A tyrosine sits in the middle of this binding site, on a helical surface where leucines and a phenylalanine form a hydrophobic patch edged with charged residues. The target is a RelE/ParE family toxin from a Flavobacteriales type II toxin-antitoxin system, and the binder is an antibody Fv.

Target sequence: MYNYDLSEQAKIDLLRIYEYGIGQFGLDQADKYFDMMHDCFNKIAKNPYLFPLASNIKSNYYKCVCGIDTIYYKVVTNGVIITTIVGRQDFEIQNLVH

Starting design: VH: QVQLVQSGAEVKKPGASVKVSCKGSGYNFTSSSMHWVRQAPGQRLEWIGEIFPKLDLTKYNQKFKGRVTLTVDISASTAYMELSSLRSEDTAVYYCARRDLKLYGLGALDIWGQGTLVTVSS VL: DVVMTQSPLSLPVTPGEPASISCRSSQSLLDSDGNTYLNWYLQKPGQSPQLLIYGASNRASGVPDRFSGSGSGTDFTLKISRVEAEDVGVYYCMQTLQYPPTFGQGTKVEIK

Computed backbone of the complex, before any changes:
Amino acid sequence: MYNYDLSEQAKIDLLRIYEYGIGQFGLDQADKYFDMMHDCFNKIAKNPYLFPLASNIKSNYYKCVCGIDTIYYKVVTNGVIITTIVGRQDFEIQNLVH
Amino acid sequence: QVQLVQSGAEVKKPGASVKVSCKGSGYNFTSSSMHWVRQAPGQRLEWIGEIFPKLDLTKYNQKFKGRVTLTVDISASTAYMELSSLRSEDTAVYYCARRDLKLYGLGALDIWGQGTLVTVSS
Amino acid sequence: DVVMTQSPLSLPVTPGEPASISCRSSQSLLDSDGNTYLNWYLQKPGQSPQLLIYGASNRASGVPDRFSGSGSGTDFTLKISRVEAEDVGVYYCMQTLQYPPTFGQGTKVEIK
Repeated sequence: MYNYDLSEQAKIDLLRIYEYGIGQFGLDQADKYFDMMHDCFNKIAKNPYLFPLASNIKSNYYKCVCGIDTIYYKVVTNGVIITTIVGRQDFEIQNLVH
Repeated sequence: QVQLVQSGAEVKKPGASVKVSCKGSGYNFTSSSMHWVRQAPGQRLEWIGEIFPKLDLTKYNQKFKGRVTLTVDISASTAYMELSSLRSEDTAVYYCARRDLKLYGLGALDIWGQGTLVTVSS
Repeated sequence: DVVMTQSPLSLPVTPGEPASISCRSSQSLLDSDGNTYLNWYLQKPGQSPQLLIYGASNRASGVPDRFSGSGSGTDFTLKISRVEAEDVGVYYCMQTLQYPPTFGQGTKVEIK
């Protein structure tokens, strides 16, 4: 069974998504979305080759759509590394710290 | 009601390490970030670093990089700061402080622990 | 690092009179999001710091309305309209726009 690790960039992305969710939808909804993202990470780790290649990057990079975001990851020995999470950018919303 | 309670004062020799704990209560520990700030005698407050417990995401003041490690135990609602290779100039009161992601934006630290005196002497 | 400079460093006051504390930053604290990343704290004798003002001008919950903050860019002021005996302690400004967050030297307010 594969495990997953979050890169430092992926953690930063997930914090940004969480803070945005708190501001827009409240803590309960932000927690639900955060848990859904971790469920997606577990699905990726369980079947890393089930999802499409991110072929515009490198041969061992893949992508998985989760909610309104896209999770990018690479397959490594004994697991996956979640490298970035890319989603809707809403530059008119100014409720998060740097 | 919202409280941060820190571990007790420590006396250490140069070259040792210290680990200070900070237990949060009365709030959702994982919806806030935890910051560490110190105050040496007669000196200004100095930011050490921060951790977001939900992701174990850390940021350090480069002055302390390599000597400081921030960790959390979410099940115990407790944050830890470990400072290694202690010097006499590390003698200070060490504070944990919360940034509530919802209530106070702009990096404000709204709840502080009582402080932990760490004394480094021969 | 962004340098924060407070003046005065010592401020003897008479209860009932106003007090004013200045804080200057070496860089603008106004971000492109329209917010100003400047906060004020009070450390009463023997206590931990407590938040007074965030975003240059917003009072934190439970802070009396005799405290007010103003300024933008690089120049900021904390005012106490009528000093009370419980207001003694050291006041700090803090910038949170750039890593690392940095504090001013502190202004010690004490009764004459």

Every structure and binding outcome here comes from computation, not from experiment. Binder residues are marked HC or LC for the heavy or light chain, while unmarked residues belong to the target. Numbering runs sequentially along each chain and follows no antibody scheme. Each round mutates the best design so far, called the reference, which at first is the starting design.

## Round 1: HC S31L and L57V

HC Ser31, in CDR-H1, rests against Leu27, while HC Leu57, in CDR-H2, lies across Lys11, Ile12 and Leu15. With HC S31L and L57V, does the binder still hold onto the target as well as before?

No, it is predicted to hold on less well, and the reference stays. The variant cannot be placed reliably on the target. Valine may be too short to span the helix surface, or the new leucine may crowd Leu27.

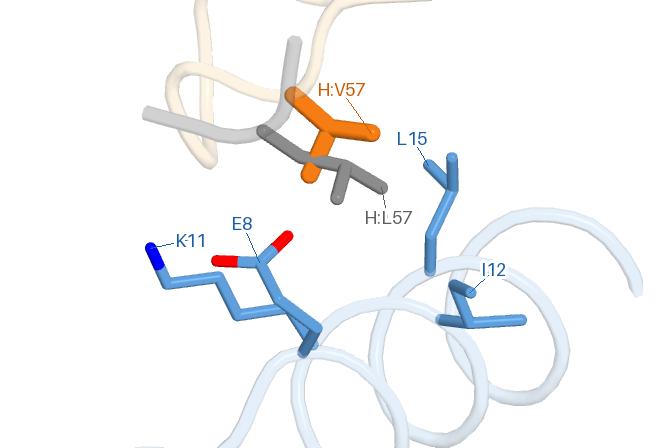
HC L57V is shown with the old side chain in gray, the new one in orange, and target Glu8, Lys11, Ile12 and Leu15 in blue. Here and below, any dashes link polar atoms that lie close in one sampled model; the discussion ignores those that don't recur across predictions.

## Round 2: HC D56Q

HC Asp56 only grazes Lys11 from CDR-H2. Is binding preserved in the HC D56Q variant?

No, predicted binding is reduced, and the mutation is dropped. So faint a contact does not explain the loss, and there is no dependable model of the new complex to consult.

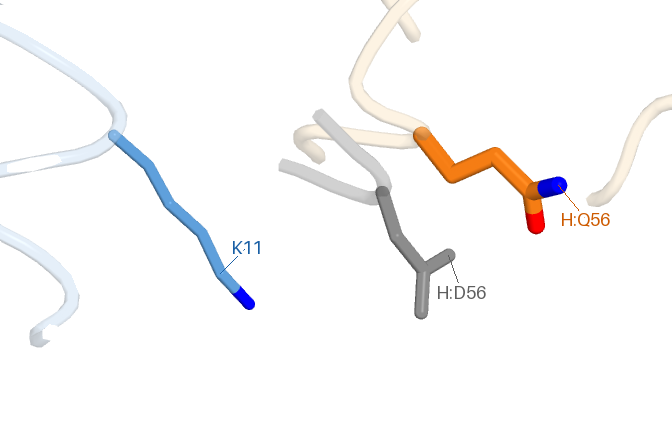
HC D56Q appears beside target Lys11.

## Round 3: HC T30I and L57A, LC D31S

HC Thr30 brushes Tyr18, HC Leu57 covers Lys11, Ile12 and Leu15, and LC Asp31 makes no lasting contact. After HC T30I, HC L57A and LC D31S, how well does this antibody bind?

Probably less well than before, so the reference stands. The new contacts are uncertain. Shortening HC Leu57 features in a second loss, which suggests that its reach matters, though neither round tests that change alone.

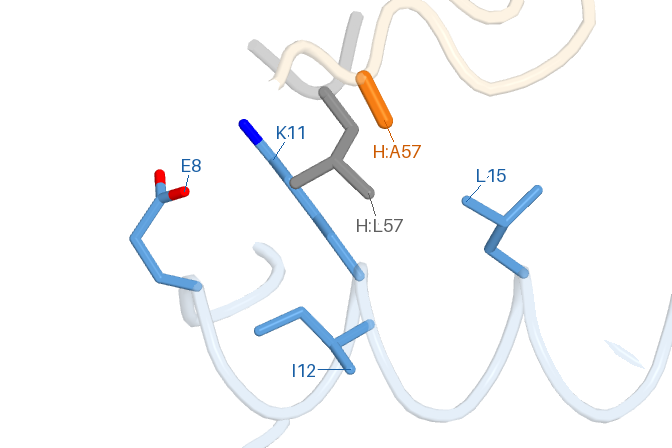
HC L57A is drawn with target Glu8, Lys11, Ile12 and Leu15.

## Round 4: HC N28R and S31A

In CDR-H1, HC Asn28 just reaches Leu27 and Asp31, and HC Ser31 leans on Leu27. In terms of binding, is the variant with HC N28R and S31A an improvement or a regression?

A predicted improvement, and it becomes the reference. HC Arg28 lies against Leu27 and forms salt bridges with Asp28 and Asp31, while HC Ala31 keeps the Leu27 contact. Elsewhere, HC Phe52 leaves Tyr18, and HC Leu55 loses its packing and backbone hydrogen bond with Lys11. Arginine plausibly suits this edge because its long stem can cover a leucine while its positive tip meets the aspartates, but the gain belongs to the pair.

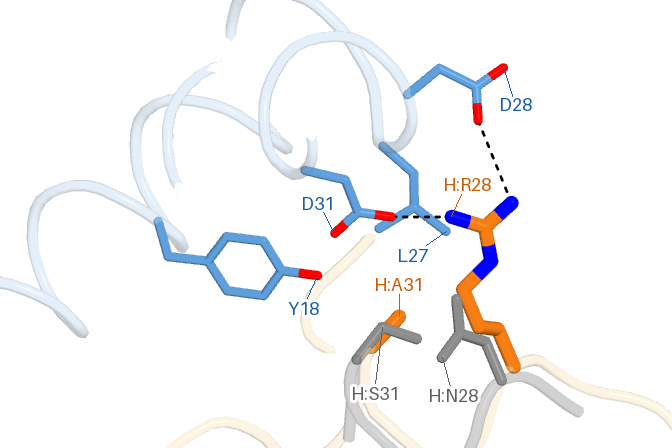
HC N28R and S31A are shown with target Tyr18, Leu27, Asp28 and Asp31.

## Round 5: HC F52W and K54W

In CDR-H2, HC Phe52 touches Leu15, and HC Lys54 runs along Tyr18 and Phe34 to a salt bridge with Asp31. Would HC F52W with K54W make a stronger or a weaker candidate?

Much weaker, the prediction suggests, and neither mutation is kept. No convincing bound arrangement emerges. Tryptophan cannot replace the lysine's charge, and two bulky rings may overfill the middle of the site.

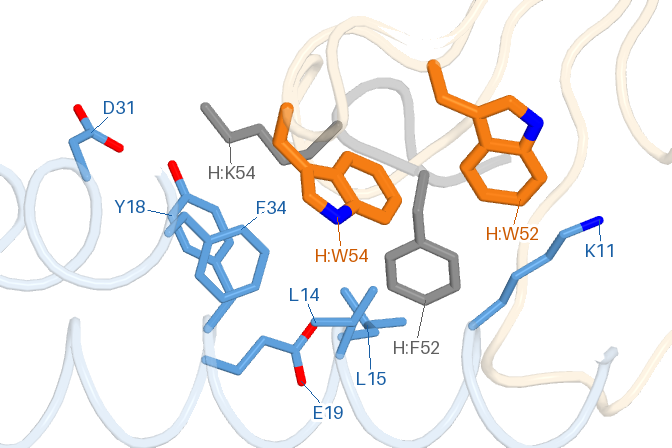
HC K54W and F52W appear among target residues including Leu15, Tyr18, Asp31 and Phe34.

## Round 6: HC F52M, L55K and L101K

HC Phe52 meets Leu15, HC Leu55 nestles among Leu14, Leu15 and Phe34, and HC Leu101, in CDR-H3, presses on Tyr18 and Glu19. With HC F52M, L55K and L101K, does the binder hold on as well as before?

No, its computed hold is far poorer, and the reference is unchanged. The geometry is unresolved, but a likely cost is forcing charged lysines, which prefer water, into places where leucines cover nonpolar surface.

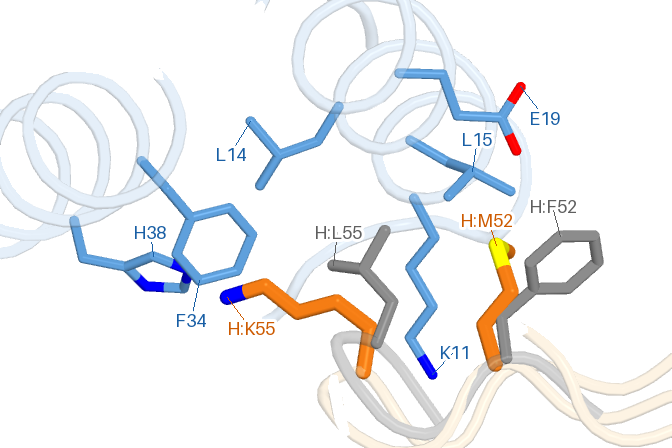
HC L55K and F52M are overlaid on the earlier design's pose, near target Lys11, Leu14, Leu15 and Phe34.

## Round 7: HC K54R, D56N and L101I

HC Lys54 contacts Tyr18, Phe34 and Asp31, HC Asp56 skims Lys11, and HC Leu101 sits against Tyr18 and Glu19. Is binding preserved with HC K54R, D56N and L101I?

No, it is predicted to fall, so all three are discarded. The modelled placement is too uncertain to assign blame. Arginine keeps the charge and isoleucine the hydrophobicity, so their different shapes may matter, as may the amide at HC 56.

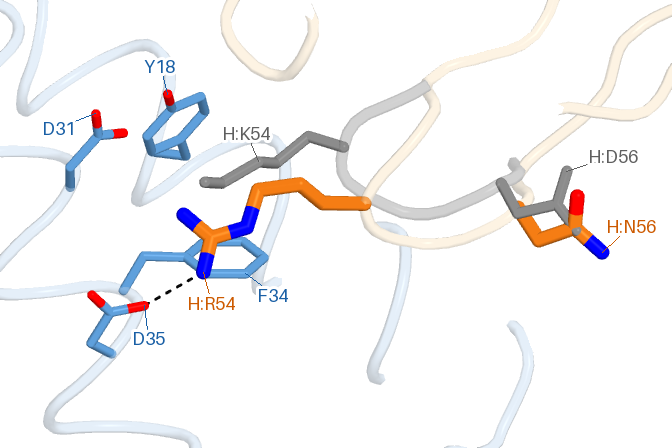
HC K54R and D56N are drawn with target Tyr18, Asp31, Phe34 and Asp35.

## Round 8: HC L55E, R99E and L101I

HC Leu55 touches Leu14, Leu15 and Phe34. In CDR-H3, HC Arg99 forms a salt bridge with Glu19, and HC Leu101 meets Tyr18 and Glu19. After HC L55E, R99E and L101I, how well does the antibody bind?

Probably far less well, and the reference remains. With no trustworthy structure, the explanation rests on chemistry: one glutamate would face a hydrophobic patch, and the other would turn attraction to Glu19 into repulsion.

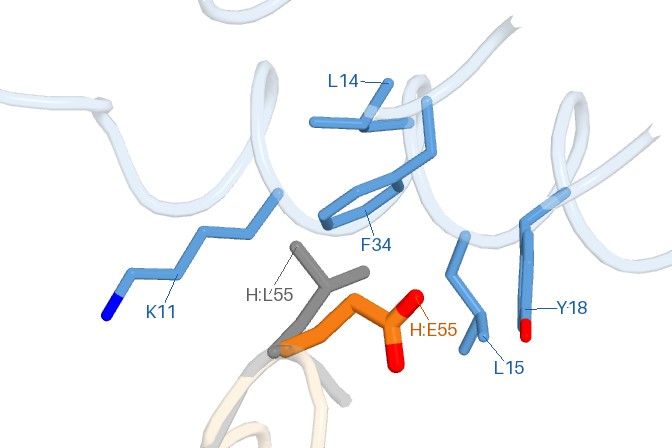
HC L55E is superimposed on the earlier design's pose, with target Lys11, Leu14, Leu15, Tyr18 and Phe34.

## Round 9: HC R28N and A31F

HC Arg28 pairs with Asp28 and Asp31, and both it and HC Ala31 touch Leu27. Is the variant with HC R28N and A31F an improvement or a regression in binding?

A large predicted regression, which is not carried forward. Its contacts cannot be read with confidence. Returning to asparagine removes the charge behind the salt bridges, and phenylalanine may be too large at HC 31, as leucine may be in round 1.

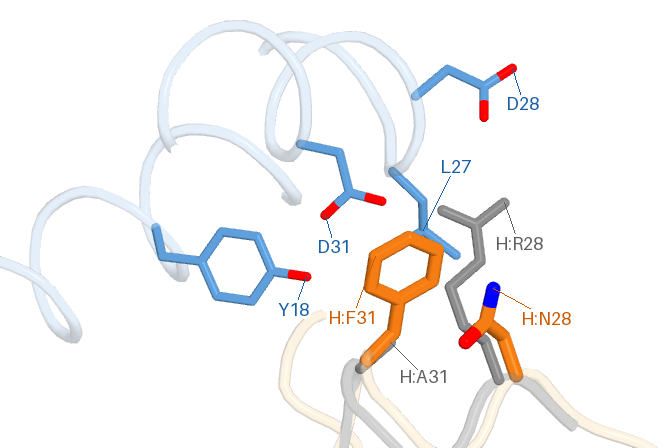
HC A31F and R28N appear with target Tyr18, Leu27, Asp28 and Asp31.

## Round 10: HC L55V and L103R, LC Q98E

HC Leu55 lies against Leu14, Leu15 and Phe34, whereas HC Leu103 in CDR-H3 and LC Gln98 in CDR-L3 have no consistent target partner. Would HC L55V, HC L103R and LC Q98E make a stronger or a weaker candidate?

Much stronger, by prediction, and all three enter the reference. HC Val55 contacts Lys11, Leu14 and Phe34, and HC Asp56 gains a backbone hydrogen bond to Lys11. The compact valine may let the loop settle closer while staying hydrophobic. Neither new charged residue engages the target steadily, but they could influence loop shape, so valine cannot take sole credit.

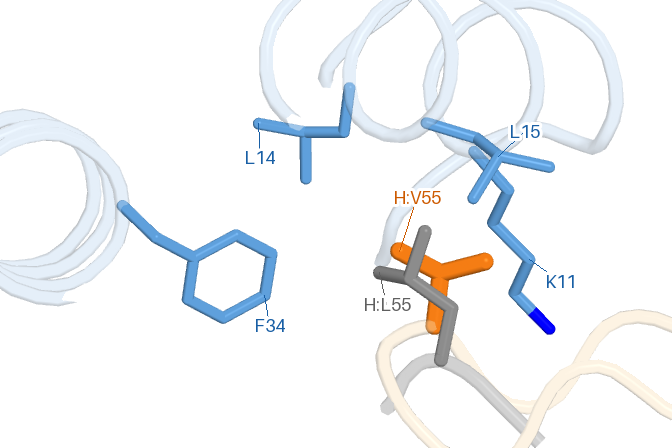
HC L55V is shown with target Lys11, Leu14, Leu15 and Phe34.

## Round 11: LC L97I

LC Leu97, in CDR-L3, has no persistent contact with the target. Does the LC L97I variant hold on as well as before?

Yes, about as well in the model, and the reference keeps its leucine. Isoleucine also stays out of steady contact, which probably explains why the swap matters so little.

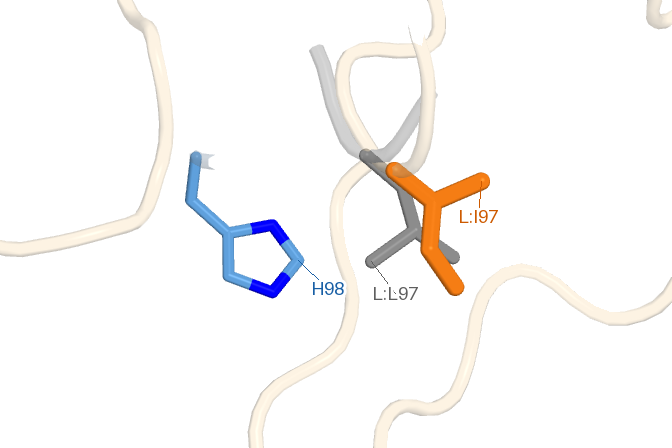
LC L97I is drawn with target His98.

## Round 12: HC S33I

HC Ser33 sits in CDR-H1 without a regular target contact. Is binding preserved in the HC S33I variant?

Preserved and improved, according to the prediction, making this the new reference. HC Ile33 reaches Leu15, probably covering hydrophobic surface that a small polar serine cannot. Nearby, HC Phe52 regains Tyr18 and HC Leu57 regains Lys11. The backbone hydrogen bond to Lys11 passes from HC Asp56 to HC Val55, which lets go of Leu14.

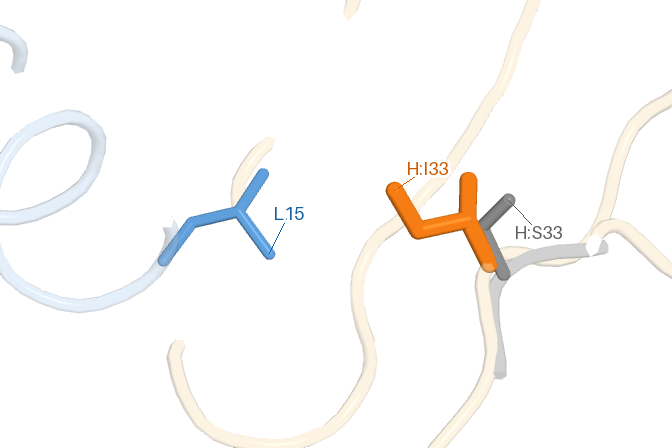
HC S33I appears beside target Leu15.

## Round 13: HC L57E

HC Leu57 spans Lys11, Ile12 and Leu15. After HC L57E, how well does the antibody bind?

Probably far less well, so leucine stays. The variant finds no well-defined position on the target. Glutamate might seem a good partner for Lys11, but Ile12 and Leu15 offer its charge nothing. Together with the valine and alanine variants, this single mutation suggests a need for a sizeable hydrophobic side chain.

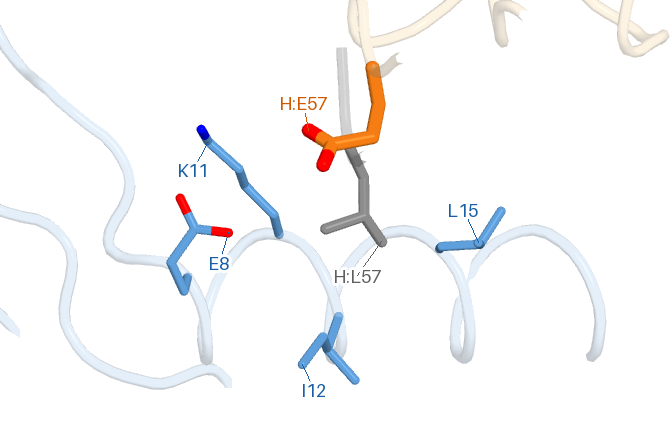
HC L57E is shown with target Glu8, Lys11, Ile12 and Leu15.

## Round 14: HC T30I, V55E and K102R

HC Thr30 lightly touches Tyr18, and HC Lys102 rests on Ile22. HC Val55 contacts Leu6, Lys11 and Phe34, with a backbone hydrogen bond to Lys11. Do HC T30I, V55E and K102R bring an improvement or a regression?

A large regression in computed binding, leaving the reference as it is. The bound structure is unclear. Charge at HC 55 is again a suspect, as in rounds 6 and 8, although other mutations accompany it each time.

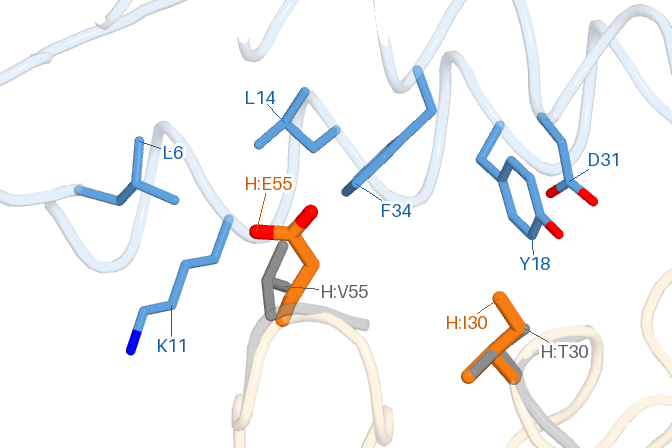
HC V55E and T30I are overlaid on the earlier design's pose, near target Leu6, Lys11, Tyr18 and Phe34.

## Round 15: HC L101G

HC Leu101 now lies among Leu15, Tyr18, Glu19 and Ile22. Would the HC L101G variant be a stronger or a weaker candidate?

Far weaker, it seems from the model, and leucine is retained. No reliable complex is obtained. Glycine removes a side chain that bridges successive turns of the target helix, and it may also loosen CDR-H3.

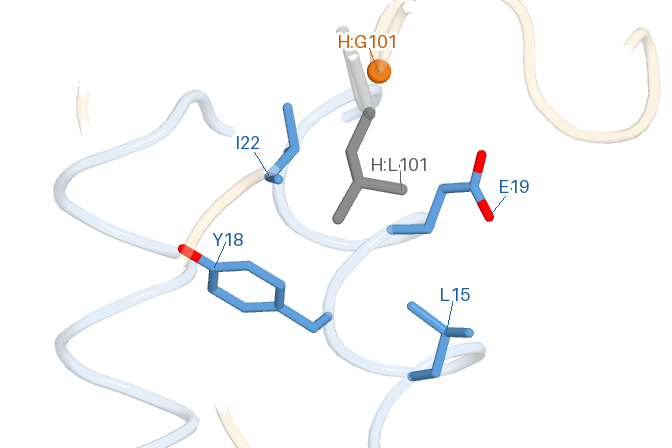
HC L101G is laid onto the earlier design's pose, with target Leu15, Tyr18, Glu19 and Ile22.

## Round 16: HC D56S

HC Asp56 makes only glancing contact with Lys11. Does the HC D56S variant hold on as well as before?

Yes, it is expected to hold about as well, and the reference keeps aspartate. Serine grazes Lys11 too, so the negative charge appears dispensable. The loss with glutamine in round 2 may instead reflect its length or the earlier design around it.

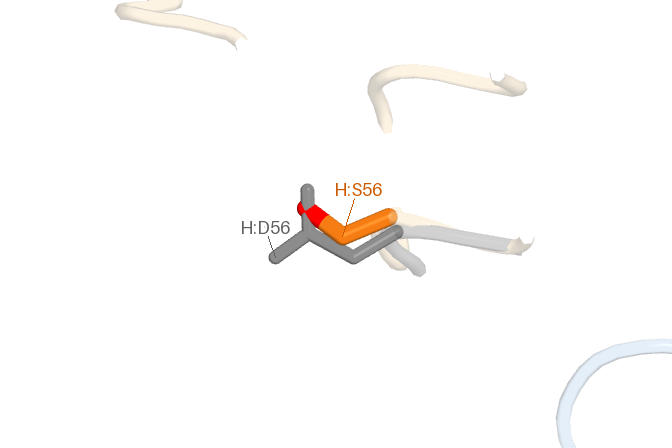
HC D56S is shown with the old binder laid onto the new pose and no target residue close enough to draw.

## Round 17: HC K54L and R99D, LC T36S

HC Lys54 lies along Tyr18 and Phe34 and pairs with Asp31, while HC Arg99 pairs with Glu19. LC Thr36, in CDR-L1, has no stable contact. Is binding preserved with HC K54L, HC R99D and LC T36S?

No, predicted binding is greatly reduced, and the variant is set aside. HC Leu54 still touches Tyr18 and Phe34, but the salt bridge to Asp31 is gone. HC Asp99 loses Glu19, and LC Ser36 remains uninvolved. The lost charge pairs are the likely cause, though their shares cannot be separated.

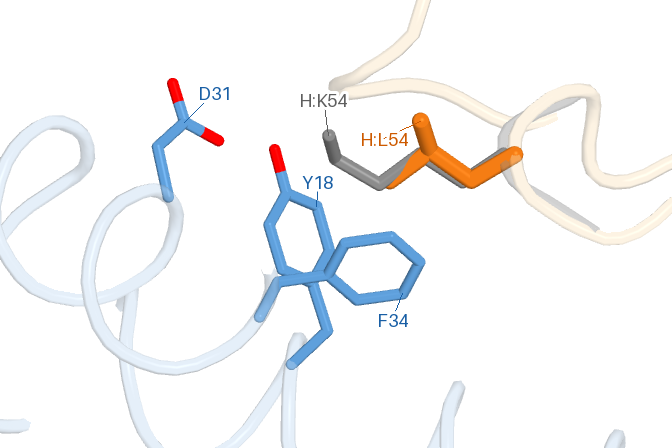
HC K54L is drawn with target Tyr18, Asp31 and Phe34.

## What the predictions favor

The best design is the reference from round 12, predicted to bind far better than the start. It carries HC N28R, S31A, S33I, L55V and L103R, plus LC Q98E.

Final design: VH: QVQLVQSGAEVKKPGASVKVSCKGSGYRFTASIMHWVRQAPGQRLEWIGEIFPKVDLTKYNQKFKGRVTLTVDISASTAYMELSSLRSEDTAVYYCARRDLKRYGLGALDIWGQGTLVTVSS VL: DVVMTQSPLSLPVTPGEPASISCRSSQSLLDSDGNTYLNWYLQKPGQSPQLLIYGASNRASGVPDRFSGSGSGTDFTLKISRVEAEDVGVYYCMQTLEYPPTFGQGTKVEIK

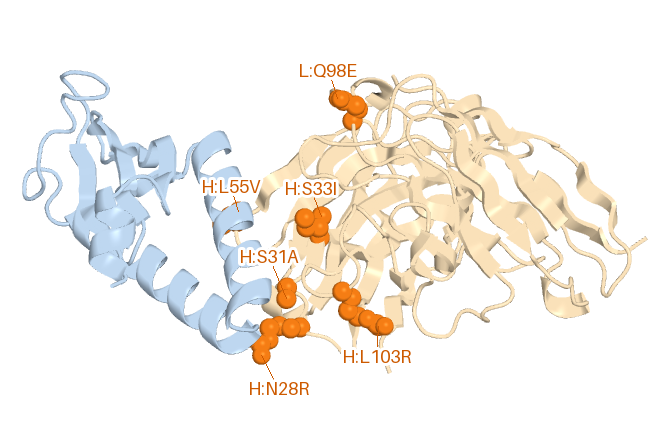
The whole final complex shows the target in pale blue, the binder in pale orange, and side chains that differ from the start as orange spheres.

The predictions favor a hydrophobic center built from the HC loops. HC Ile33, Phe52, Leu57 and Leu101 gather around Leu15, with HC Phe52 and Leu101 also covering Tyr18, and the compact HC Val55 meets Leu6, Lys11 and Phe34. Single mutations support substantial aliphatic side chains at HC 33, 57 and 101.

At the acidic rim, they favor long, positive side chains: HC Arg28 for Asp28 and Asp31, HC Lys54 for Asp31, and HC Arg99 for Glu19. That evidence comes from combined mutations, as does the preference for a small residue at HC 31. Serine at HC 56 and isoleucine at LC 97 are tolerated.

The changes to avoid, on these predictions, are charge at HC 55 or 57, trimming HC Leu57 or Leu101, tryptophans together at HC 52 and 54, and removing or reversing the positive charges that face the target's acids.